Substitutions in a nanobody against region 4 of Sigma-70 from Leptospira

A single glutamate stands out at this site. It sits in a loop at the edge of a mostly greasy, partly polar surface, and it is the only acidic residue in the patch that the nanobody covers. The target is region 4 of the bacterial transcription factor Sigma-70, from Leptospira, possibly one domain of a longer chain. In bacteria, this region recognizes the -35 element of promoters.

Target sequence: MEDELREIISSLPEPEKSIILLKEINNYTLEKTSQALNISSRTVSRKLLKALDLLREELERKKVVL
Starting nanobody sequence: QVQLQESGGGLVQAGGSLRLSCAASGSTSSVILVGWYRQAPGKEREQVAGIHSDGTTNYADSVKGRFTISRDNDTVYLQMNSLKPEDTAVYYCAAHTFSFSGSSGDNVYWGQGTQVTVSS

A model of the two together, with the target as the first chain:
Amino acid sequence: MEDELREIISSLPEPEKSIILLKEINNYTLEKTSQALNISSRTVSRKLLKALDLLREELERKKVVL
Amino acid sequence: QVQLQESGGGLVQAGGSLRLSCAASGSTSSVILVGWYRQAPGKEREQVAGIHSDGTTNYADSVKGRFTISRDNDTVYLQMNSLKPEDTAVYYCAAHTFSFSGSSGDNVYWGQGTQVTVSS
């Protein structure tokens, strides 16, 4: 599980990869993430949702257990 | 832990160029993004350029076409061309790190800063 998740996250395009890592894993606020990536908070939110959808689809496609 | 050392600041005439360096040491494999930030007196610190571990870059609109961020191993550079008096500030590099171990502490490390002064 952790190795598959790490591999899938590593394959995501930027900035979606960094958004997941900073916002969801490191618990950065939306504002801190926005500042670090030089994109608006609205754009961070939109791209985070897209990145989470991509992650979910890839996990389902690979039948990841645990 | 990541330690950052900036260098390359100084005094330059408007229209001139400077190259800043940010040498990283320590647990550098955990770095996912390095950004250059600047803070002028009386202003908030702002991000001017960033470089991701895959080499993807971003720039603030105020520096696009004039500044170039790049990386060679553990050293990140900011090439600043066509400098304007408005670029006068203390410049900082920051390393954003990541660990799957779930550490929720501060995952950003800052250098000491280097002064850039652009005279007209």

Both chains are numbered sequentially from their first residue, so the nanobody numbers follow no antibody scheme. The glutamate is target E14. Beyond it, target helices offer L21, L22 and I25 as a hydrophobic strip, with R6 and I9 at one end and K32, Q35, A36 and L37 on the other side. Target N26, N27, Y28 and N38 add polar groups.

Everything here is computed, not measured: models generated the complexes, and the effects on binding were predicted by scoring those modelled interfaces. Each variant is built on the best sequence so far, called the parent sequence, and replaces it only if predicted to bind better.

1. The first substitution is I32V, in CDR1 of the nanobody. In the parent sequence, I32 rests against target L21 and L22, a greasy side chain on a greasy surface. Honestly, the I32V mutant looks like a large step backward in predicted binding, so the parent sequence stays. The model finds no trustworthy placement for the variant, which leaves no new contacts to read. Valine is slightly shorter than isoleucine and may fill the space less well, but that alone hardly accounts for so large a loss.

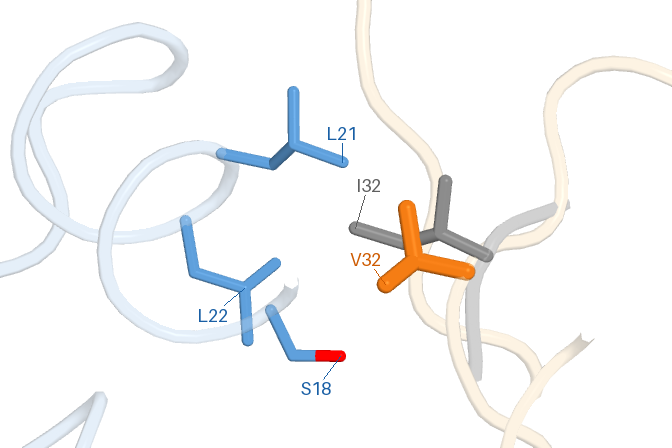
Close-up of I32V, with the old side chain in gray, the new one in orange and target residues S18, L21 and L22 in blue. These views use one predicted model apiece and draw its polar contacts as dashes; the discussion ignores those that don't recur across predictions.

2. Two neighbors in CDR3 change together: F98E and S99P. F98 lies against target L21 and I25, while S99 only grazes I25 and N26. Per the model, binding after F98E and S99P, relative to the running best, moves sharply downward, and the parent sequence is kept. Again the predicted complex is too uncertain to give reliable contacts. A charged glutamate is a poor match for leucine and isoleucine, which probably hurts, though the proline beside it could share the blame.

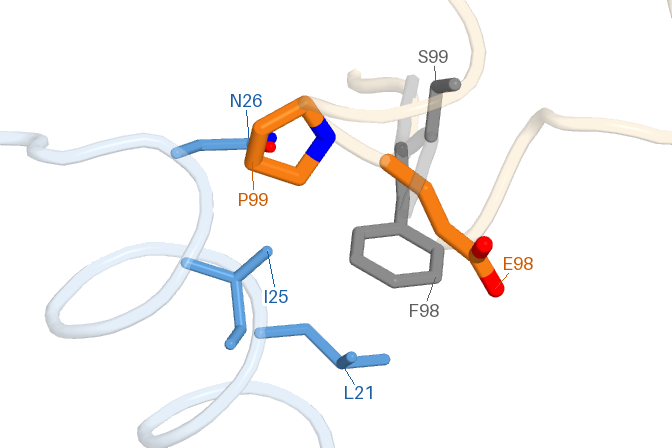
Close-up of F98E and S99P, laid onto the earlier design's pose, with target residues L21, I25 and N26.

3. S99D now tests that second CDR3 position alone. As before, S99 makes only slight contact with target I25 and N26. Note on S99D: predicted binding stays put, and the parent sequence is unchanged. The aspartate settles into no lasting contact with the target. A side chain that hardly meets the surface probably has little to gain or lose from a new charge.

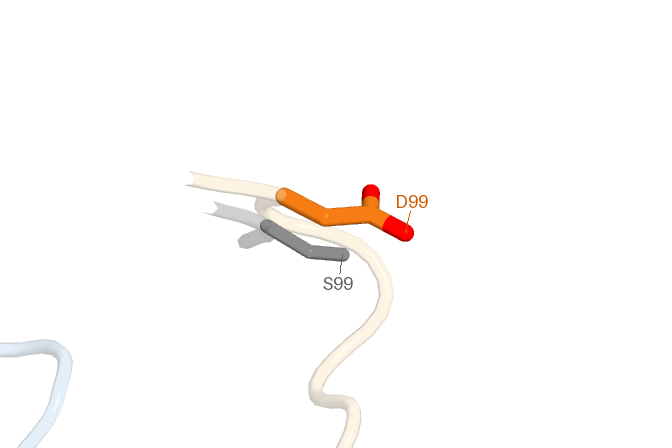
Close-up of S99D, where no target residue is close enough to be drawn.

4. The next variant joins H52D in CDR2 with F100I in CDR3. H52 hydrogen-bonds to target E14 and S18 and also lies against E14. F100 rests on target R6 and I9. Honestly, the H52D, F100I mutant looks like a big step backward in predicted binding, so it is not carried forward. No dependable pose emerges, and the two substitutions can't be separated. One likely problem is that D52 would bring a second negative charge toward E14.

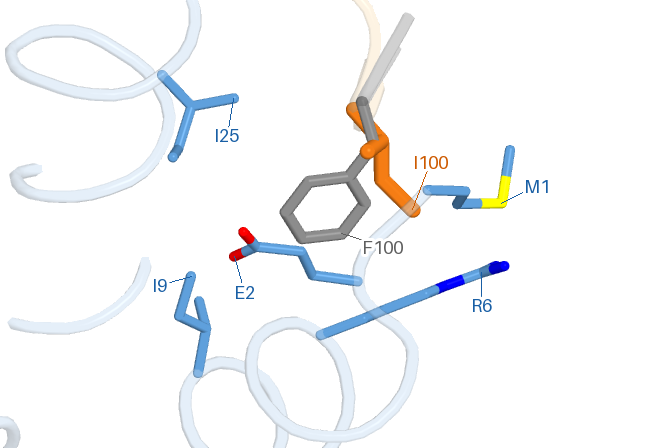
Close-up of F100I, with target residues M1, E2, R6, I9 and I25.

5. H52 changes again, this time as H52F, together with V108E near the end of CDR3. H52 has the same bonds to target E14 and S18, and V108 merely brushes Y28 and K32. Per the model, binding after H52F and V108E, relative to the running best, moves upward, and this variant becomes the new parent sequence. F52 now lies against target E14, P15, S18 and L37, while E108 forms a salt bridge with K32. Nearby, L33 gains contact with L37, and Y37 gains contact with A36. The new pairing of opposite charges at K32 is a plausible contributor, but the pair was tested only as a pair.

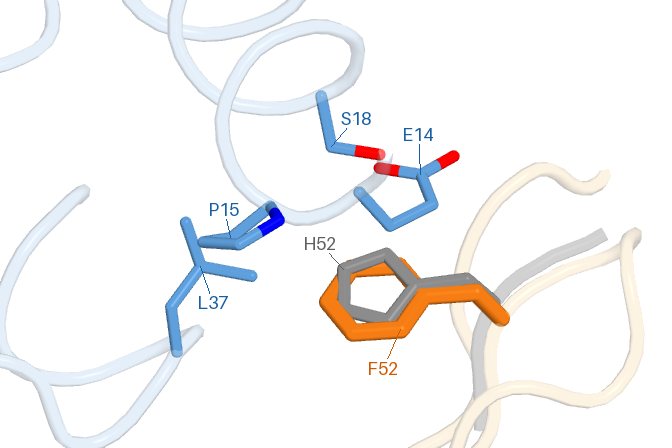
Close-up of H52F, with target residues E14, P15, S18 and L37.

6. F100W swaps one aromatic residue in CDR3 for a larger one. In the current parent sequence, F100 rests on target R6. Note on F100W: predicted binding goes up, and W100 joins the parent sequence. The tryptophan reaches R6, I9, L21 and I25. Elsewhere, H96 picks up L22 and F98 picks up N26. As the only substitution here, F100W can take the credit, and the likely reason is that the larger aromatic surface covers more of the hydrophobic strip.

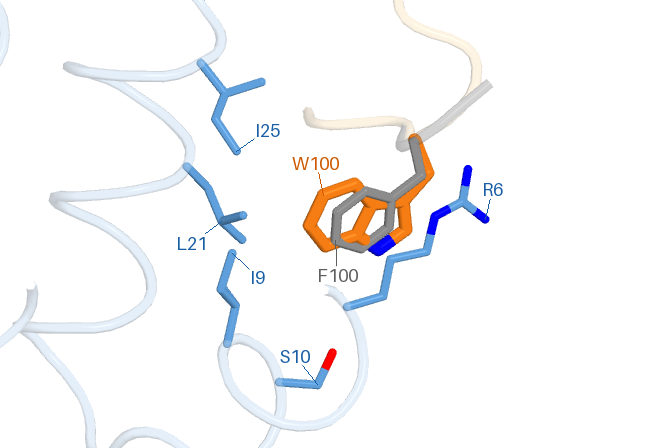
Close-up of F100W, with target residues R6, I9, S10, L21 and I25.

7. Two CDR2 substitutions come next: F52H, which restores the original histidine, and Y59R. F52 covers target E14, P15, S18 and L37, while Y59 only skims N38. Honestly, the F52H, Y59R mutant looks like a wash in predicted binding, and the parent sequence stays. H52 recovers its hydrogen bonds to E14 and S18, and R59 still just skims N38. Some contacts from Y37, N58 and F98 disappear. Perhaps the histidine's polar contacts make up for the phenylalanine's broader coverage, although the pair doesn't prove it.

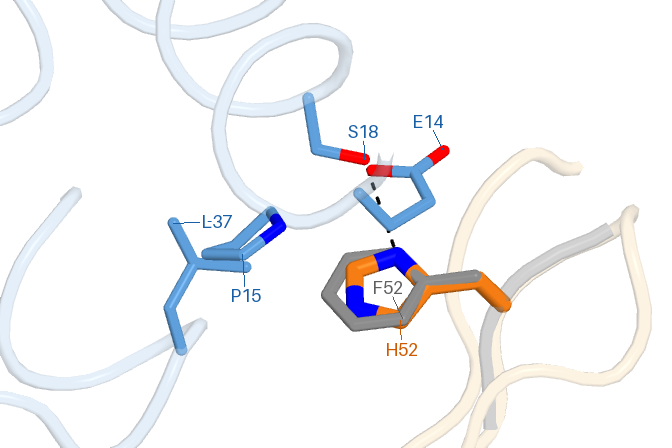
Close-up of F52H, with target residues E14, P15, S18 and L37.

8. This variant pairs I32Y in CDR1 with F52S in CDR2. I32 lies against target S18, L21 and L22; F52 covers E14, P15, S18 and L37. Per the model, binding after I32Y and F52S, relative to the running best, moves neither up nor down, so neither substitution is kept. Y32 holds all of the isoleucine's contacts and adds hydrogen bonds to N26 and to the backbone of L22. S52 touches only E14. A gain at position 32 may be offsetting a loss at 52, but the pair can't settle that.

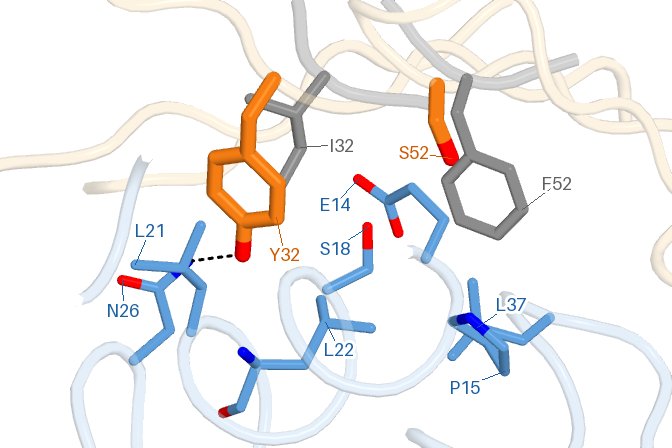
Close-up of I32Y and F52S, with target residues E14, P15, S18, L21, L22, N26 and L37.

9. L33K in CDR1 is combined with T56V in CDR2. L33 sits against target A36 and L37, and T56 against E14. Note on L33K and T56V: predicted binding goes down, and the parent sequence remains. The K33 side chain bonds to the backbone of A36 and still touches L37, while V56 keeps its contact with E14. However, I32 loses L21, and Y37 loses its contacts with A36. Putting a charged lysine in a greasy spot is the likelier cost, though T56V is not cleared.

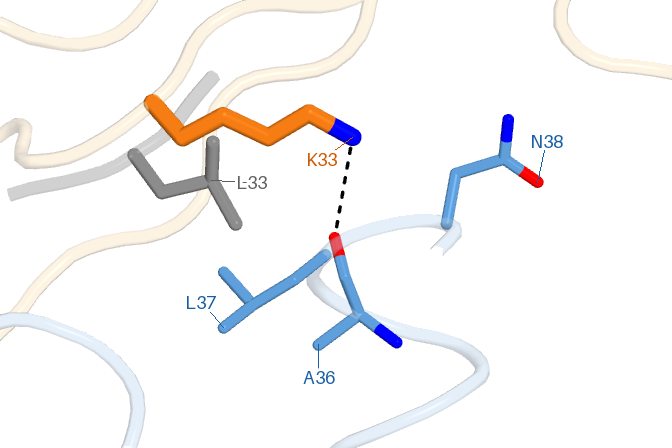
Close-up of L33K, with target residues A36, L37 and N38.

10. Two CDR3 residues change here: W100Y and E108G. W100 spans target R6, I9, L21 and I25, and E108 is salt-bridged to K32. Honestly, the W100Y, E108G mutant looks like a step backward in predicted binding, so the parent sequence holds. Y100 keeps only R6. G108 has no side chain to pair with K32, and its backbone bonds to Y28 instead. Lost hydrophobic coverage and a lost salt bridge could both matter, and this variant doesn't show which matters more.

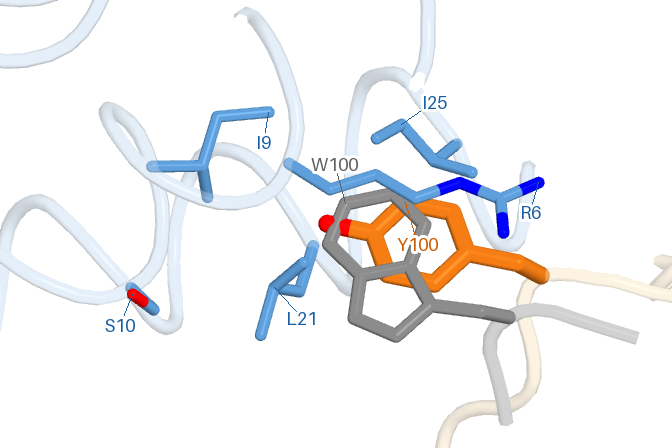
Close-up of W100Y, with target residues R6, I9, S10, L21 and I25.

11. In CDR2, F52D is joined by S53N. F52 covers target E14, P15, S18 and L37, while S53 has only a glancing contact with K17. Per the model, binding after F52D and S53N, relative to the running best, moves steeply downward, and the parent sequence is retained. D52 lies against E14 with matching negative charge, and N53 finds no stable partner. Y37 and Q47 shift toward Q35. Repulsion between the two acids is the likeliest reason, with some doubt because of the second substitution.

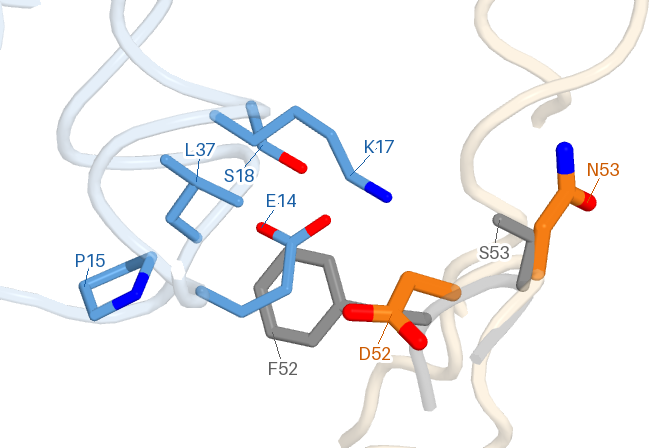
Close-up of F52D and S53N, with target residues E14, P15, K17, S18 and L37.

12. D54Y tests another CDR2 position by itself. D54 sits near target E14, acid beside acid, which looks unfavorable on paper. Note on D54Y: predicted binding goes down by a wide margin, so D54 stays in the parent sequence. The model gives no reliable pose for Y54. Removing the negative charge clearly doesn't rescue binding in the prediction, and the known contacts don't explain why. Tyrosine's extra bulk is one possibility.

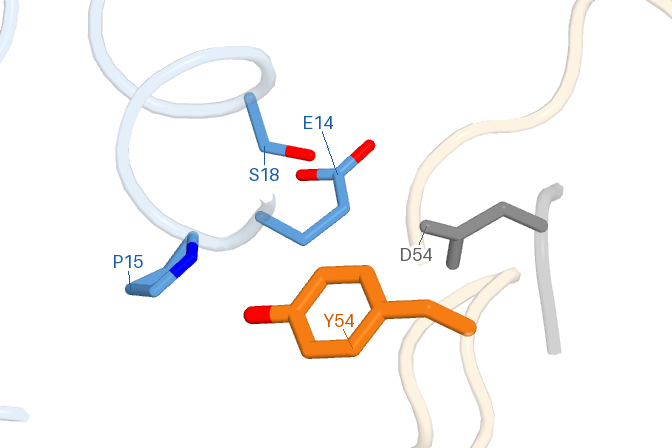
Close-up of D54Y, with target residues E14, P15 and S18.

13. D54E in CDR2 arrives with F98G in CDR3. D54 is again the acid near target E14, and F98 now rests on L21, I25 and N26. Honestly, the D54E, F98G mutant looks like a severe step backward in predicted binding, and the parent sequence carries on. E54 still faces E14 with the same charge and now presses against it. G98 only grazes N26, and L33 and Y37 lose contacts too. Losing the whole phenylalanine side chain is a likely cause, but D54E may add to the damage.

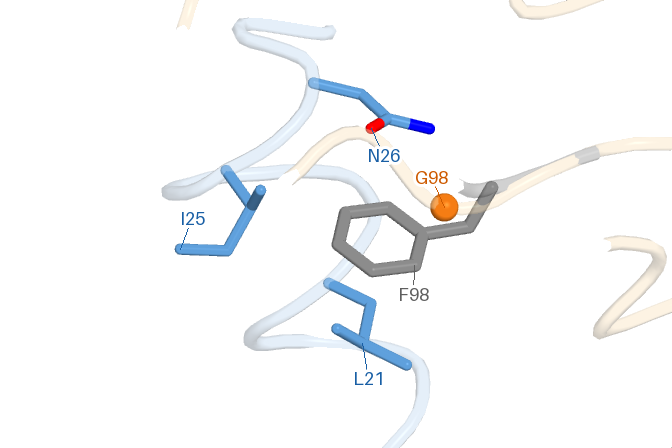
Close-up of F98G, with target residues L21, I25 and N26.

14. L33S changes one CDR1 residue alone. L33 rests on target A36 and L37. Per the model, binding after L33S, relative to the running best, moves far downward, and the leucine stays. The S33 side chain bonds to the backbone of A36 but no longer covers L37. I32 loses L21, while Y37 and Q47 trade contacts along the neighboring backbone. Here the loss belongs to one substitution, and it suggests that a small polar group can't replace leucine's greasy bulk.

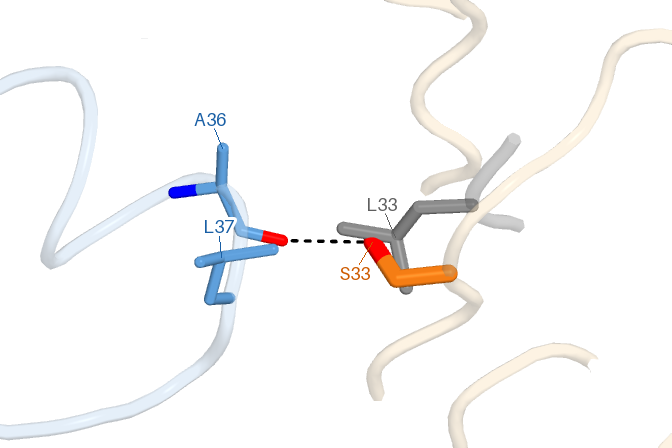
Close-up of L33S, with target residues A36 and L37.

15. N58Q in CDR2 is paired with F98M in CDR3. The N58 side chain bonds to the backbone of target L37, and F98 lies against L21, I25 and N26. Note on N58Q and F98M: predicted binding goes down, and the parent sequence is unchanged. Q58 keeps the bond to L37. M98 keeps L21 and I25 but gives up N26, and H96 loses L22. Methionine is greasy but not aromatic, so it may be a weaker fit than phenylalanine, though N58Q can't be ruled out.

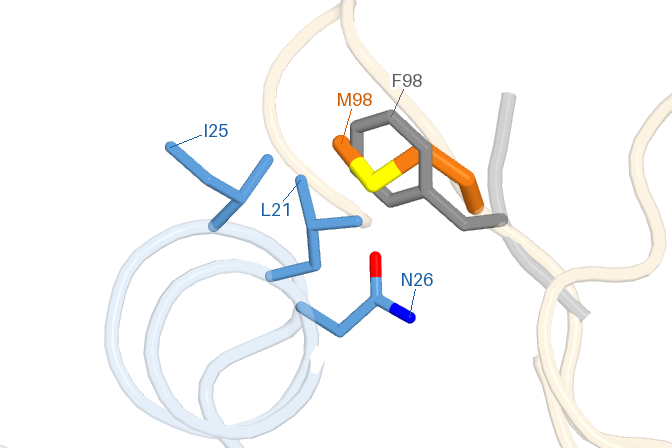
Close-up of F98M, with target residues L21, I25 and N26.

16. F52H returns in CDR2, now with T97P in CDR3. F52 covers target E14, P15, S18 and L37, while the backbone of T97 bonds to N26. Honestly, the F52H, T97P mutant looks like an improvement in predicted binding, and it becomes the new parent sequence. H52 again bonds to E14 and S18. P97 only brushes L22 and N26, but the backbone of S99 now bonds to N26, and the backbone of R45 to Q35. Proline's stiffness may help hold the loop in shape, although the two substitutions share the result.

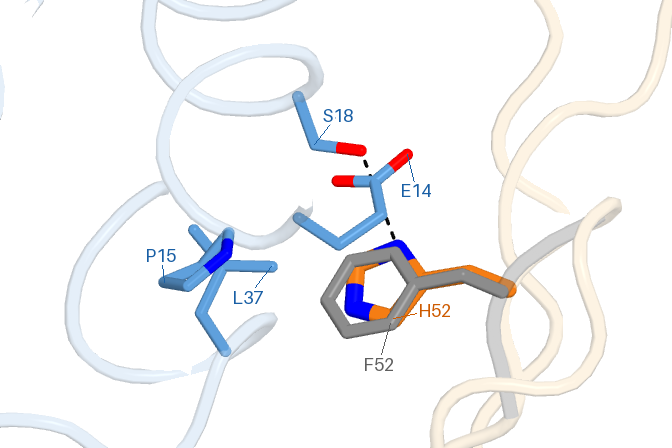
Close-up of F52H, with target residues E14, P15, S18 and L37.

17. Later in CDR3, S103L is combined with D106Q. The S103 side chain bonds to the backbone of target N26, and its own backbone bonds to N27. D106 forms a salt bridge with K32. Per the model, binding after S103L and D106Q, relative to the running best, moves downward, so the parent sequence stays. L103 just grazes N26. Q106 turns to N26, and G105 loses its backbone bond there. Neutral glutamine can't replace the salt bridge to K32, a likely part of the loss alongside the missing serine bonds.

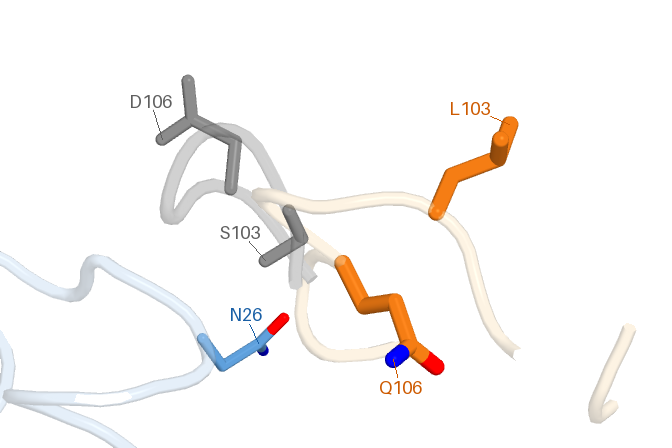
Close-up of S103L and D106Q, with the old binder laid onto the new pose and target residue N26.

18. The pair P97V and W100F also falls in CDR3. P97 lightly touches target L22 and N26, and W100 spans R6, I9, L21 and I25. Note on P97V and W100F: predicted binding goes down sharply, and the parent sequence remains in place. The backbone of V97 bonds to N26, but F100 now reaches only E2 and I25, and I32 slips from L22 to S18. The smaller aromatic ring probably covers too little of the strip, though the loss of proline may also count.

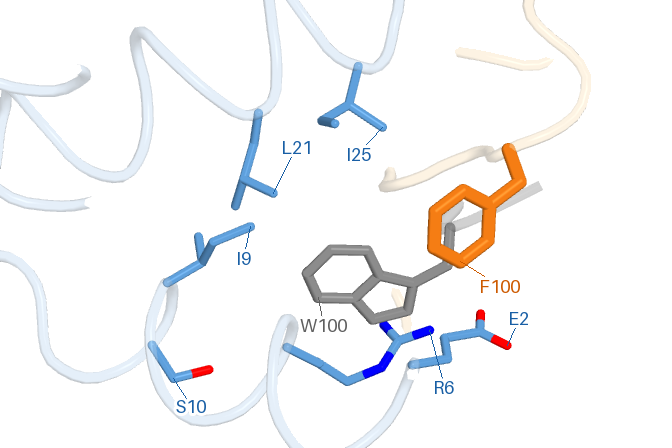
Close-up of W100F, with target residues E2, R6, I9, S10, L21 and I25.

The overall best is the parent sequence that emerged from variant 16. It differs from the starting nanobody by T97P, F100W and V108E, with the original H52 back in place, and it is predicted to bind far better than the start.

Final nanobody sequence: QVQLQESGGGLVQAGGSLRLSCAASGSTSSVILVGWYRQAPGKEREQVAGIHSDGTTNYADSVKGRFTISRDNDTVYLQMNSLKPEDTAVYYCAAHPFSWSGSSGDNEYWGQGTQVTVSS

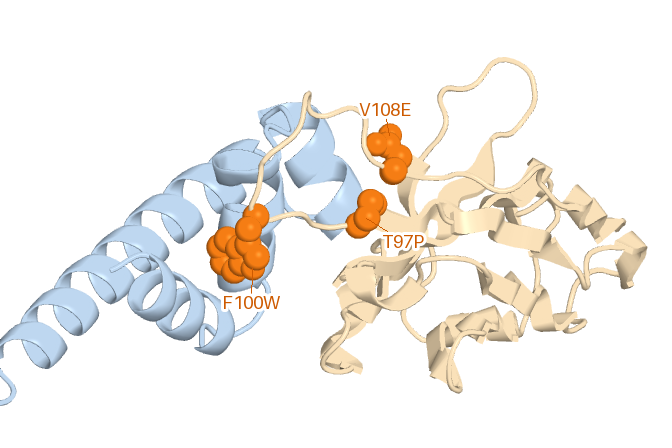
The whole final complex, with the target in pale blue, the binder in pale orange and the side chains that differ from the start as orange spheres.

What does this target want from a binder? Along L21, L22 and I25, the predictions favor large greasy side chains. At position 100, tryptophan beats phenylalanine in a clean test, and the variants that shrink it again fare worse, though always with a companion change. At 98, phenylalanine is preferred: glutamate, glycine and methionine all appear in losing pairs. At 32, isoleucine does well and valine does not, while tyrosine looks tolerable in a mixed pair. At 33, leucine suits A36 and L37; serine alone is very costly, and lysine falls in a losing pair.

Near E14, the predictions favor histidine or phenylalanine at position 52 and disfavor aspartate, which fails in both pairs that include it. Yet D54 is best left alone, for reasons the contacts don't reveal. Around K32, acids at 106 and 108 look useful, although each was tested only alongside another change. S103 appears worth keeping for its bonds to N26 and N27, and proline at 97 is promising but unproven by itself. Position 99 tolerates a change to aspartate, so it is a less urgent place to look for gains.